Interviewer: The target is the cytotoxic translational repressor of a toxin-antitoxin stability system, from unclassified Candidatus Nanohaloarchaea.

Target sequence: MNYSFKETAKNSLEELDVDEVKEILRLIEEMIEEGFSHPKVKMIKERNGDWVYRLKVDRENTNHRVFLDYVEGDIKILDIMHRDVAYEGKYGNG

Starting nanobody, numbered sequentially: QVQLVESGGGLVQPGRSLRLSCAASGYSSIFQWMAWYRQAPGKQRELVASISRDGVRTYADSVKGRFTISRDNGKNTVYLQMNSLKPEDTAVYYCNVLLTDYWGQGTQVTVSS

Structure prediction before any mutation:
Amino acid sequence: MNYSFKETAKNSLEELDVDEVKEILRLIEEMIEEGFSHPKVKMIKERNGDWVYRLKVDRENTNHRVFLDYVEGDIKILDIMHRDVAYEGKYGNG
Amino acid sequence: QVQLVESGGGLVQPGRSLRLSCAASGYSSIFQWMAWYRQAPGKQRELVASISRDGVRTYADSVKGRFTISRDNGKNTVYLQMNSLKPEDTAVYYCNVLLTDYWGQGTQVTVSS
């Protein structure tokens, strides 16, 4: 499984400390290795009705949510957001 | 086989600049993230900067605004431009494929008056 980043996700990564990014990448690679049954991965429904995968990253200094799609054998990272704001918009239940 | 060779270290006065290079070989299609670490005497190795294949750059707070990581995918080479050097930047600098055990042998940077 290969993965890539949408521009919004790239911009989020550039705002983070390099150690936070390392932790996020570690969890992404764990998900790739274990598949979507990984305990930190859940399917959630966006406000527009589409389904998306969400990977939880919760460590002492890193608390983020990674939103992604799986398309044609590839993972596309759509957004990376701090847990406190991740569900305020299109990924929220209101 | 993956090989990483750092160069560009040296002895410089505070406030000066150095540019480190890391030539990678045998490894072009599986690189996602390249990184620079440093290790000062008696301290643990610390992550300084990382860069993705498509140019996303991240930094430790201690070097933001002074250091710039870059890469040339055509040459399989990663760079660290280090400006406004301080004595606290004195360390052996290592190139690494992030999240792996592929390391270079390191290049010494010494910042001293």

Designer: All structures and outcomes here are computed by a prediction model, not measured in an assay.

Interviewer: Trial 1 makes Q32S and W33L in the nanobody's CDR1, with T58I and Y59I in CDR2. Q32 hydrogen-bonds to the backbone of target Y3, and W33 rests on F5, L13, V21 and L25. T58 meets V18 and V21, while Y59 makes a backbone-to-backbone hydrogen bond with V18. What happens?

Designer: The variant scores far below the starting design, and the model cannot place it reliably. Losing tryptophan's broad cover over a hydrophobic patch could hurt, but the mutations can't be judged separately.

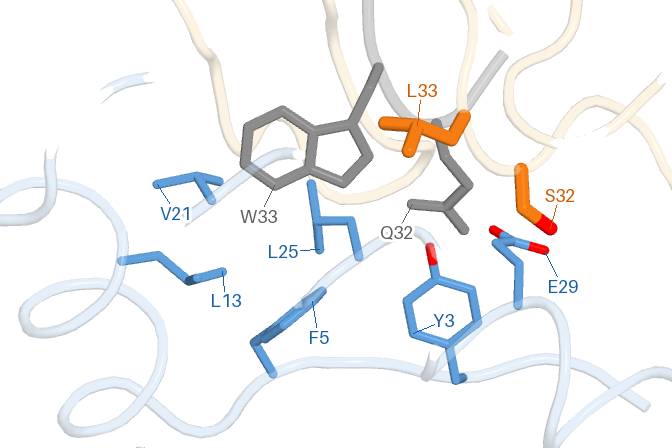
W33L and Q32S near target Y3, F5, L13, V21 and L25, with old side chains gray, new ones orange and target residues blue. In every panel, a dashed line is a polar contact in that particular model; some don't hold up in repeat predictions, and the text doesn't count them.

Interviewer: Trial 2 is L99I, in CDR3. The leucine lies along a target helix, against K22, L25, R26 and E29.

Designer: It underperforms badly in silico, with no dependable binding geometry. Isoleucine is similarly greasy but branches closer to the backbone, so shape probably matters here.

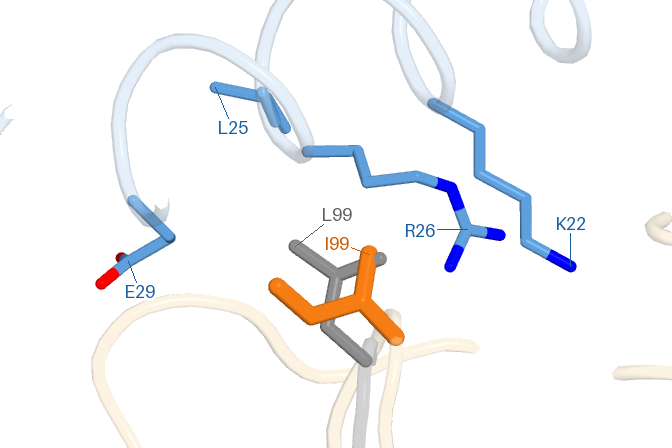
L99I beside target K22, L25, R26 and E29.

Interviewer: Trial 3 is V56I, in CDR2, where valine touches target K10, L13 and E14.

Designer: This is predicted to stabilize the complex, and it becomes the current lead. I56 keeps those neighbors and also reaches F5, so its extra carbon probably fills hydrophobic space. The gain comes even though the nanobody's D54 loses its salt bridge to target K10.

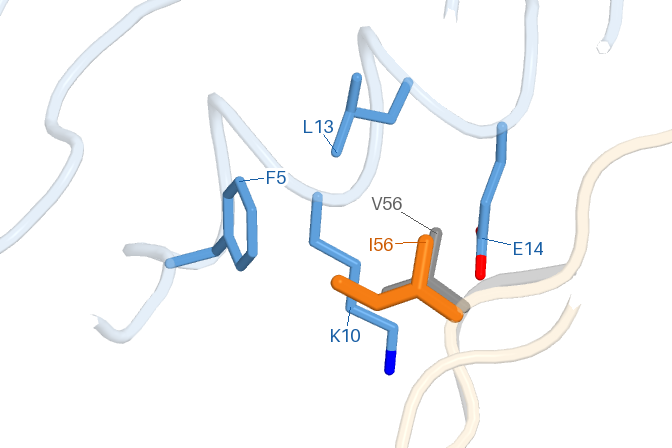
V56I among target F5, K10, L13 and E14.

Interviewer: Trial 4 is Y59G. Can the backbone bond with target V18 do without the tyrosine side chain?

Designer: By the model, this variant is far less likely to bind than the current lead. The bond disappears, and G59 only grazes V18. Tyrosine may hold the backbone in position, whereas glycine allows it much more freedom.

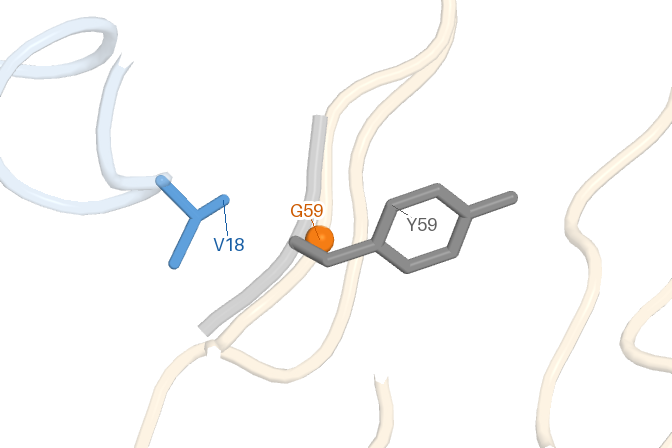
Y59G next to target V18.

Interviewer: Trial 5 combines S50R, T58Y and Y59F in CDR2 with L98I in CDR3. S50 brushes target V18, T58 meets V18 and V21, Y59 bonds to V18, and L98 leans on K22.

Designer: It scores far below the current lead and has no reliable placement. Arginine and tyrosine might crowd V18, though no single mutation can be blamed.

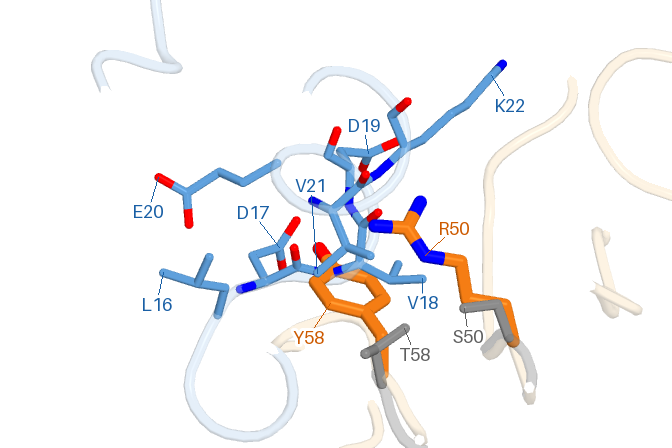
T58Y and S50R, overlaid on the earlier design's pose, near target D17, V18, V21 and K22.

Interviewer: Trial 6 is Y59V, another replacement for the tyrosine whose backbone pairs with target V18.

Designer: That underperforms the current lead in silico. V59 merely skims L16, D17 and V18, and the bond is lost, although the nanobody's W33 gains contact with target V21. The drop is smaller than with glycine, perhaps because valine restrains the backbone more, yet neither substitutes for tyrosine.

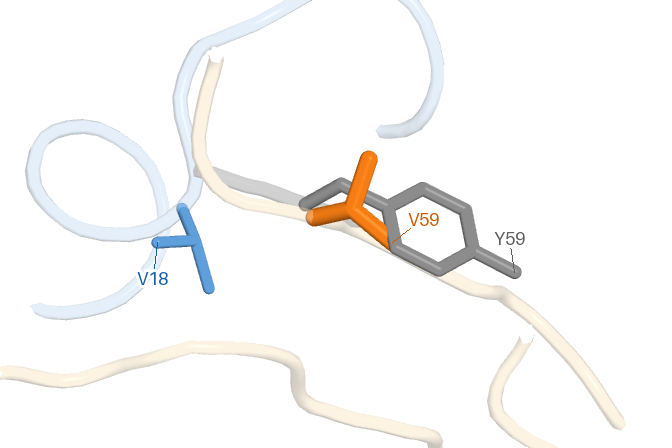
Y59V next to target V18.

Interviewer: Trial 7 brings S50R, R57H, T58R and L99R. In CDR2, S50 and R57 lightly touch target V18 and E14, respectively. T58 sits against V18 and V21, and L99 against the helix from K22 to E29.

Designer: The set is predicted to destabilize the complex severely, leaving no trustworthy pose. Long, positive side chains may suit neither the hydrophobic V18 and V21 nor the positive K22 and R26, but their effects are entangled.

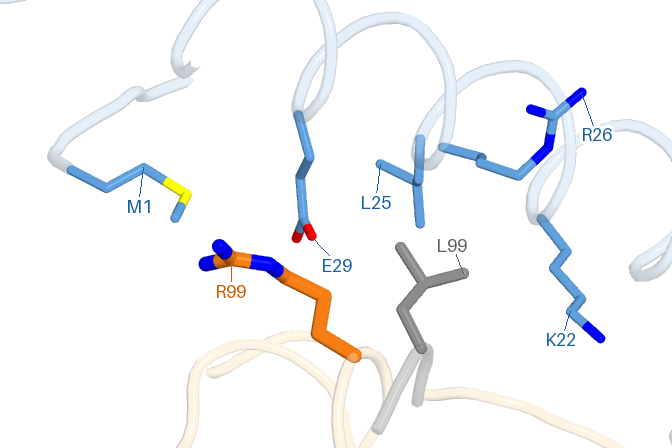
L99R, overlaid on the earlier design's pose, near target K22, L25, R26 and E29.

Interviewer: Trial 8 is L99E, putting a negative charge where leucine meets target K22, L25, R26 and E29.

Designer: It falls far below the current lead, and the model finds no convincing arrangement. Despite the nearby positive charges, this site seems to favor leucine's fit against L25 and the carbon stems of its neighbors. E29 might also repel glutamate.

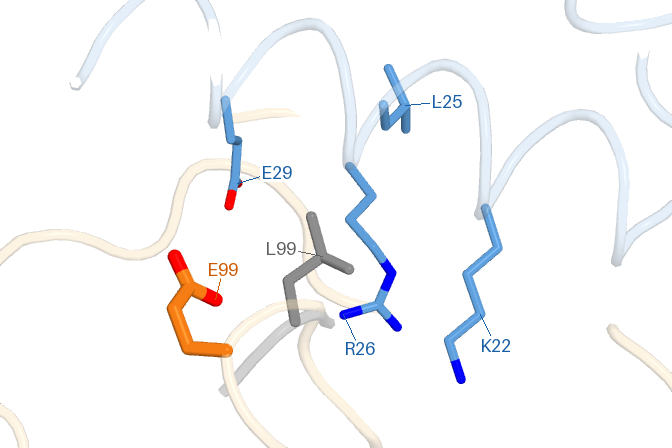
L99E beside target K22, L25, R26 and E29.

Interviewer: Trial 9 has I56L, R57H, L98F and L99I. I56 contacts target F5, K10, L13 and E14, and R57 grazes E14. L98 and L99 both meet K22, with L99 extending to L25, R26 and E29.

Designer: Binding is much less likely, by the model, and the pose is uncertain. L99I did comparable damage alone, so this says little about the other mutations.

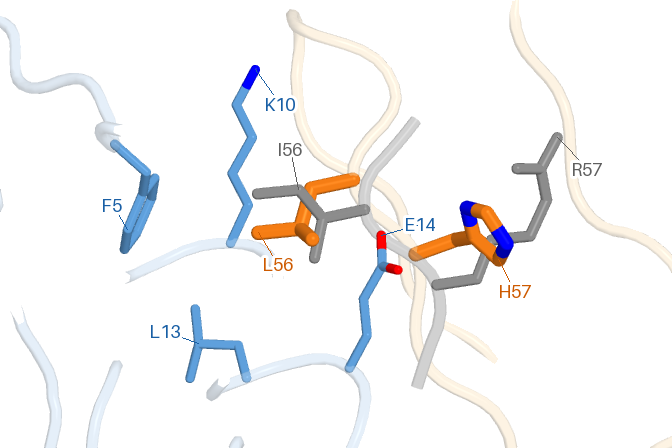
I56L and R57H near target F5, K10, L13 and E14.

Interviewer: Trial 10 makes F31I in CDR1, plus R53S, D54E and T58V in CDR2. In the current lead, F31, R53 and D54 have no consistent target contact, while T58 touches V18 and V21.

Designer: This outperforms the current lead in silico and replaces it, so all of these mutations carry forward. V58 adds contact with target L13, E54 reaches S4 and K10, and framework D61 settles against target D17. I31 and S53 still make no lasting contact. Swapping threonine's hydroxyl for a methyl plausibly suits the hydrophobic patch, and glutamate reaches farther than aspartate, but no mutation can take sole credit.

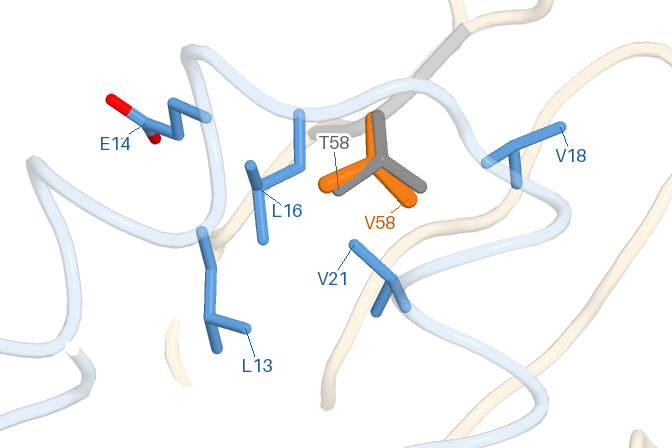
T58V near target L13, V18 and V21.

Interviewer: Trial 11 is I56Y, an aromatic ring where isoleucine fits among target F5, K10, L13 and E14.

Designer: A large predicted destabilization follows, with no credible docking. The space that favored isoleucine over valine is probably too tight for tyrosine.

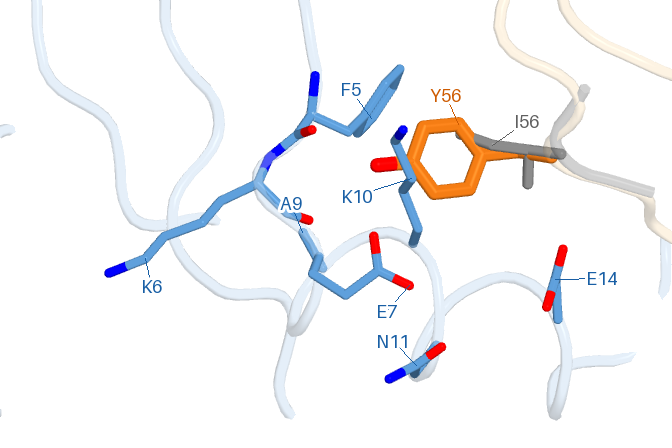
I56Y, overlaid on the earlier design's pose, near target F5, K10 and E14.

Interviewer: Trial 12 combines E54L, I56V, R57K and V58K. E54 touches target S4 and K10, I56 sits by F5 and L13, R57's backbone now hydrogen-bonds to E14, and V58 covers L13, V18 and V21.

Designer: The variant scores far below the current lead, without a settled pose. It undoes the helpful V56I and puts a charge on hydrophobic surface, either of which could contribute.

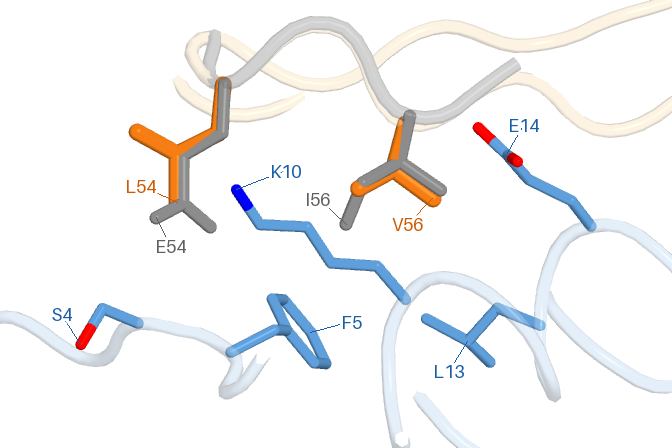
E54L and I56V, overlaid on the earlier design's pose, near target S4, F5, K10, L13 and E14.

Interviewer: Trial 13 is L98T, a smaller, more polar residue where leucine leans on target K22.

Designer: It is far less likely to bind, by the model. T98 leaves K22 and only brushes E29. Hydrogen bonds vanish elsewhere too: framework Y37 to target K22, R57 to E14, and Y59 to V18. Leucine may therefore brace the whole nanobody in its orientation.

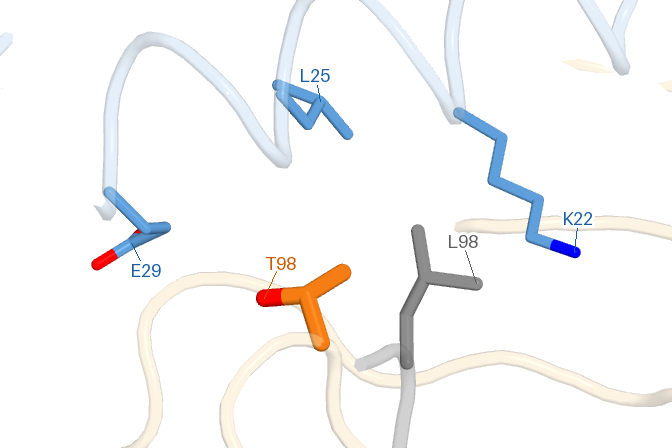
L98T near target K22, L25 and E29.

Interviewer: Trial 14 is R57A, trimming the residue whose backbone bonds to target E14.

Designer: The score is about level, so the current lead stays. A57 only skims E14, and E54 loses contact with target K10. Those interactions, like the arginine side chain, appear dispensable here.

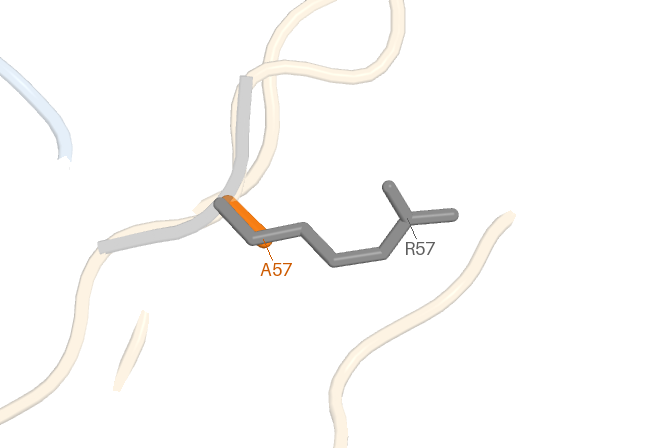
R57A, with no target residue close enough to be drawn.

Interviewer: Trial 15 is G55D, in CDR2, where glycine makes faint contact with target E14.

Designer: In silico it makes little difference, and it isn't kept. D55 touches E14 just as lightly, so the new charge probably stays mostly in solvent.

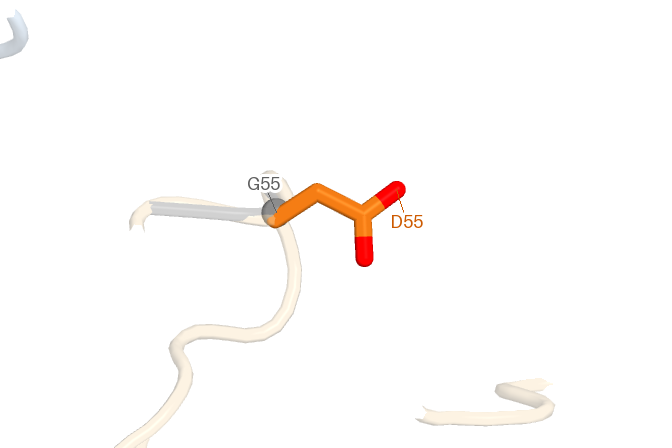
G55D, with no target residue near enough to show.

Interviewer: Trial 16 has E54I, G55N, R57K and L99H. E54 meets target S4 and K10, G55 and R57 border E14, and L99 lies against K22, L25, R26 and E29.

Designer: It underperforms the current lead by a wide margin and cannot be placed with confidence. Given the single mutations at 99, histidine is a likely suspect, though it isn't isolated.

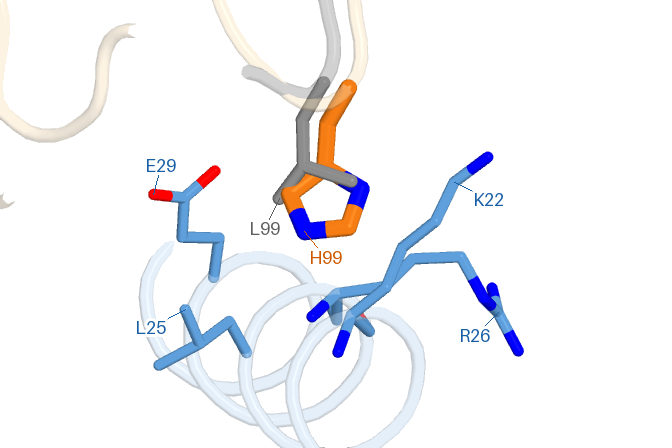
L99H beside target K22, L25, R26 and E29.

Interviewer: Trial 17 makes Q32W, E54T, G55R and V58K. Q32 bonds to target Y3, E54 touches S4 and K10, G55 grazes E14, and V58 covers L13, V18 and V21.

Designer: These are predicted to destabilize the complex greatly, and no clear pose emerges. Losing glutamine's hydrogen bond or burying lysine could be costly, but V58K has only appeared alongside other mutations.

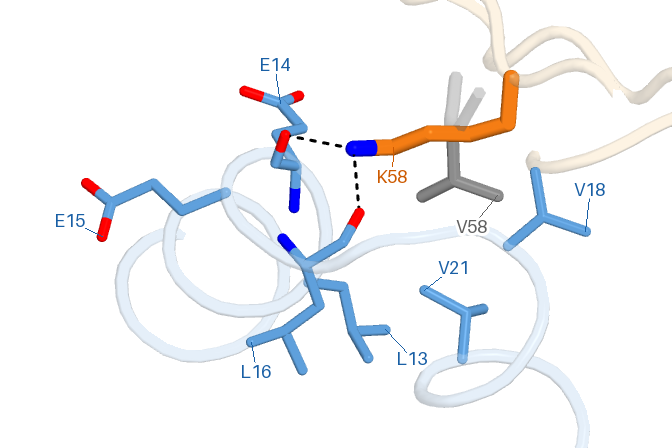
V58K near target L13, V18 and V21.

Interviewer: Trial 18 is I56F, V58A, L98I and L99F. I56 and V58 share target L13, while L98 and L99 share K22.

Designer: This scores far below the current lead, with an unresolved placement. Every replacement is nonpolar, which suggests that hydrophobicity without the matching size and shape isn't enough.

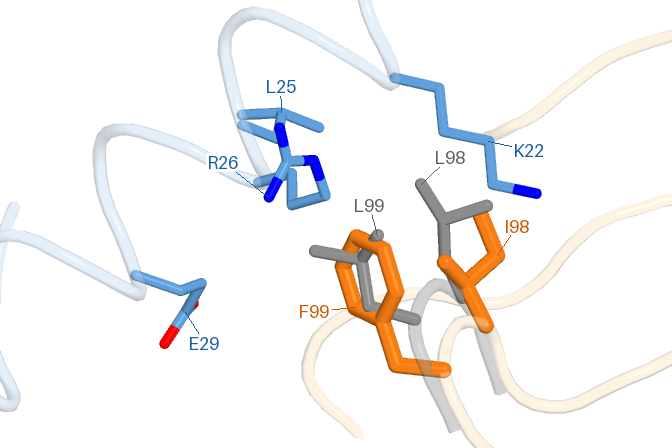
L99F and L98I near target K22, L25, R26 and E29.

Interviewer: Which design is best overall?

Designer: The one from trial 10, carrying F31I, R53S, D54E, V56I and T58V. It scores far above the start, with a confidently predicted interface.

Its sequence: QVQLVESGGGLVQPGRSLRLSCAASGYSSIIQWMAWYRQAPGKQRELVASISSEGIRVYADSVKGRFTISRDNGKNTVYLQMNSLKPEDTAVYYCNVLLTDYWGQGTQVTVSS

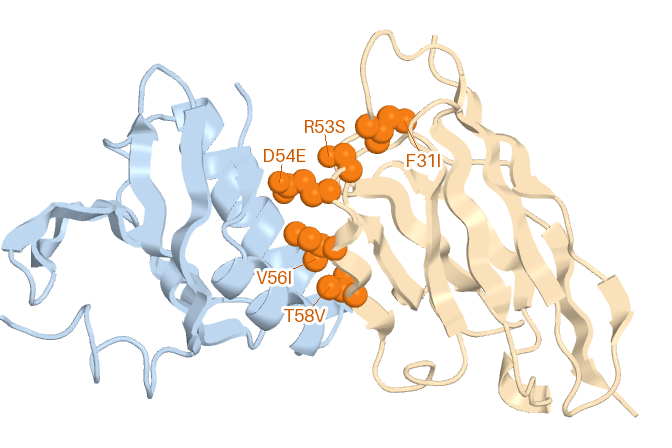
The whole final complex, with the target pale blue, the nanobody pale orange and side chains that differ from the start as orange spheres.

Interviewer: What does this target want from a binder?

Designer: The predictions favor closely fitted hydrophobic side chains over the target's F5, L13, V18, V21 and L25. On the nanobody, that means isoleucine at 56 and leucines at 98 and 99, all supported by single mutations. Tyrosine is favored at 59, apparently to maintain the backbone bond with target V18.

W33 and V58 also cover that surface, while Q32 bonds to target Y3 and E54 reaches S4 and K10, though none was changed alone. The framework joins in, with Y37 bonding to target K22, L47 against V18 and K22, and D61 beside D17. Positions 55 and 57 each tolerate the one substitution tried there alone.

The model argues against tyrosine at 56, glycine or valine at 59, threonine at 98, and isoleucine or glutamate at 99. Large or charged residues at 58 also look risky, though that evidence comes only from combined mutations.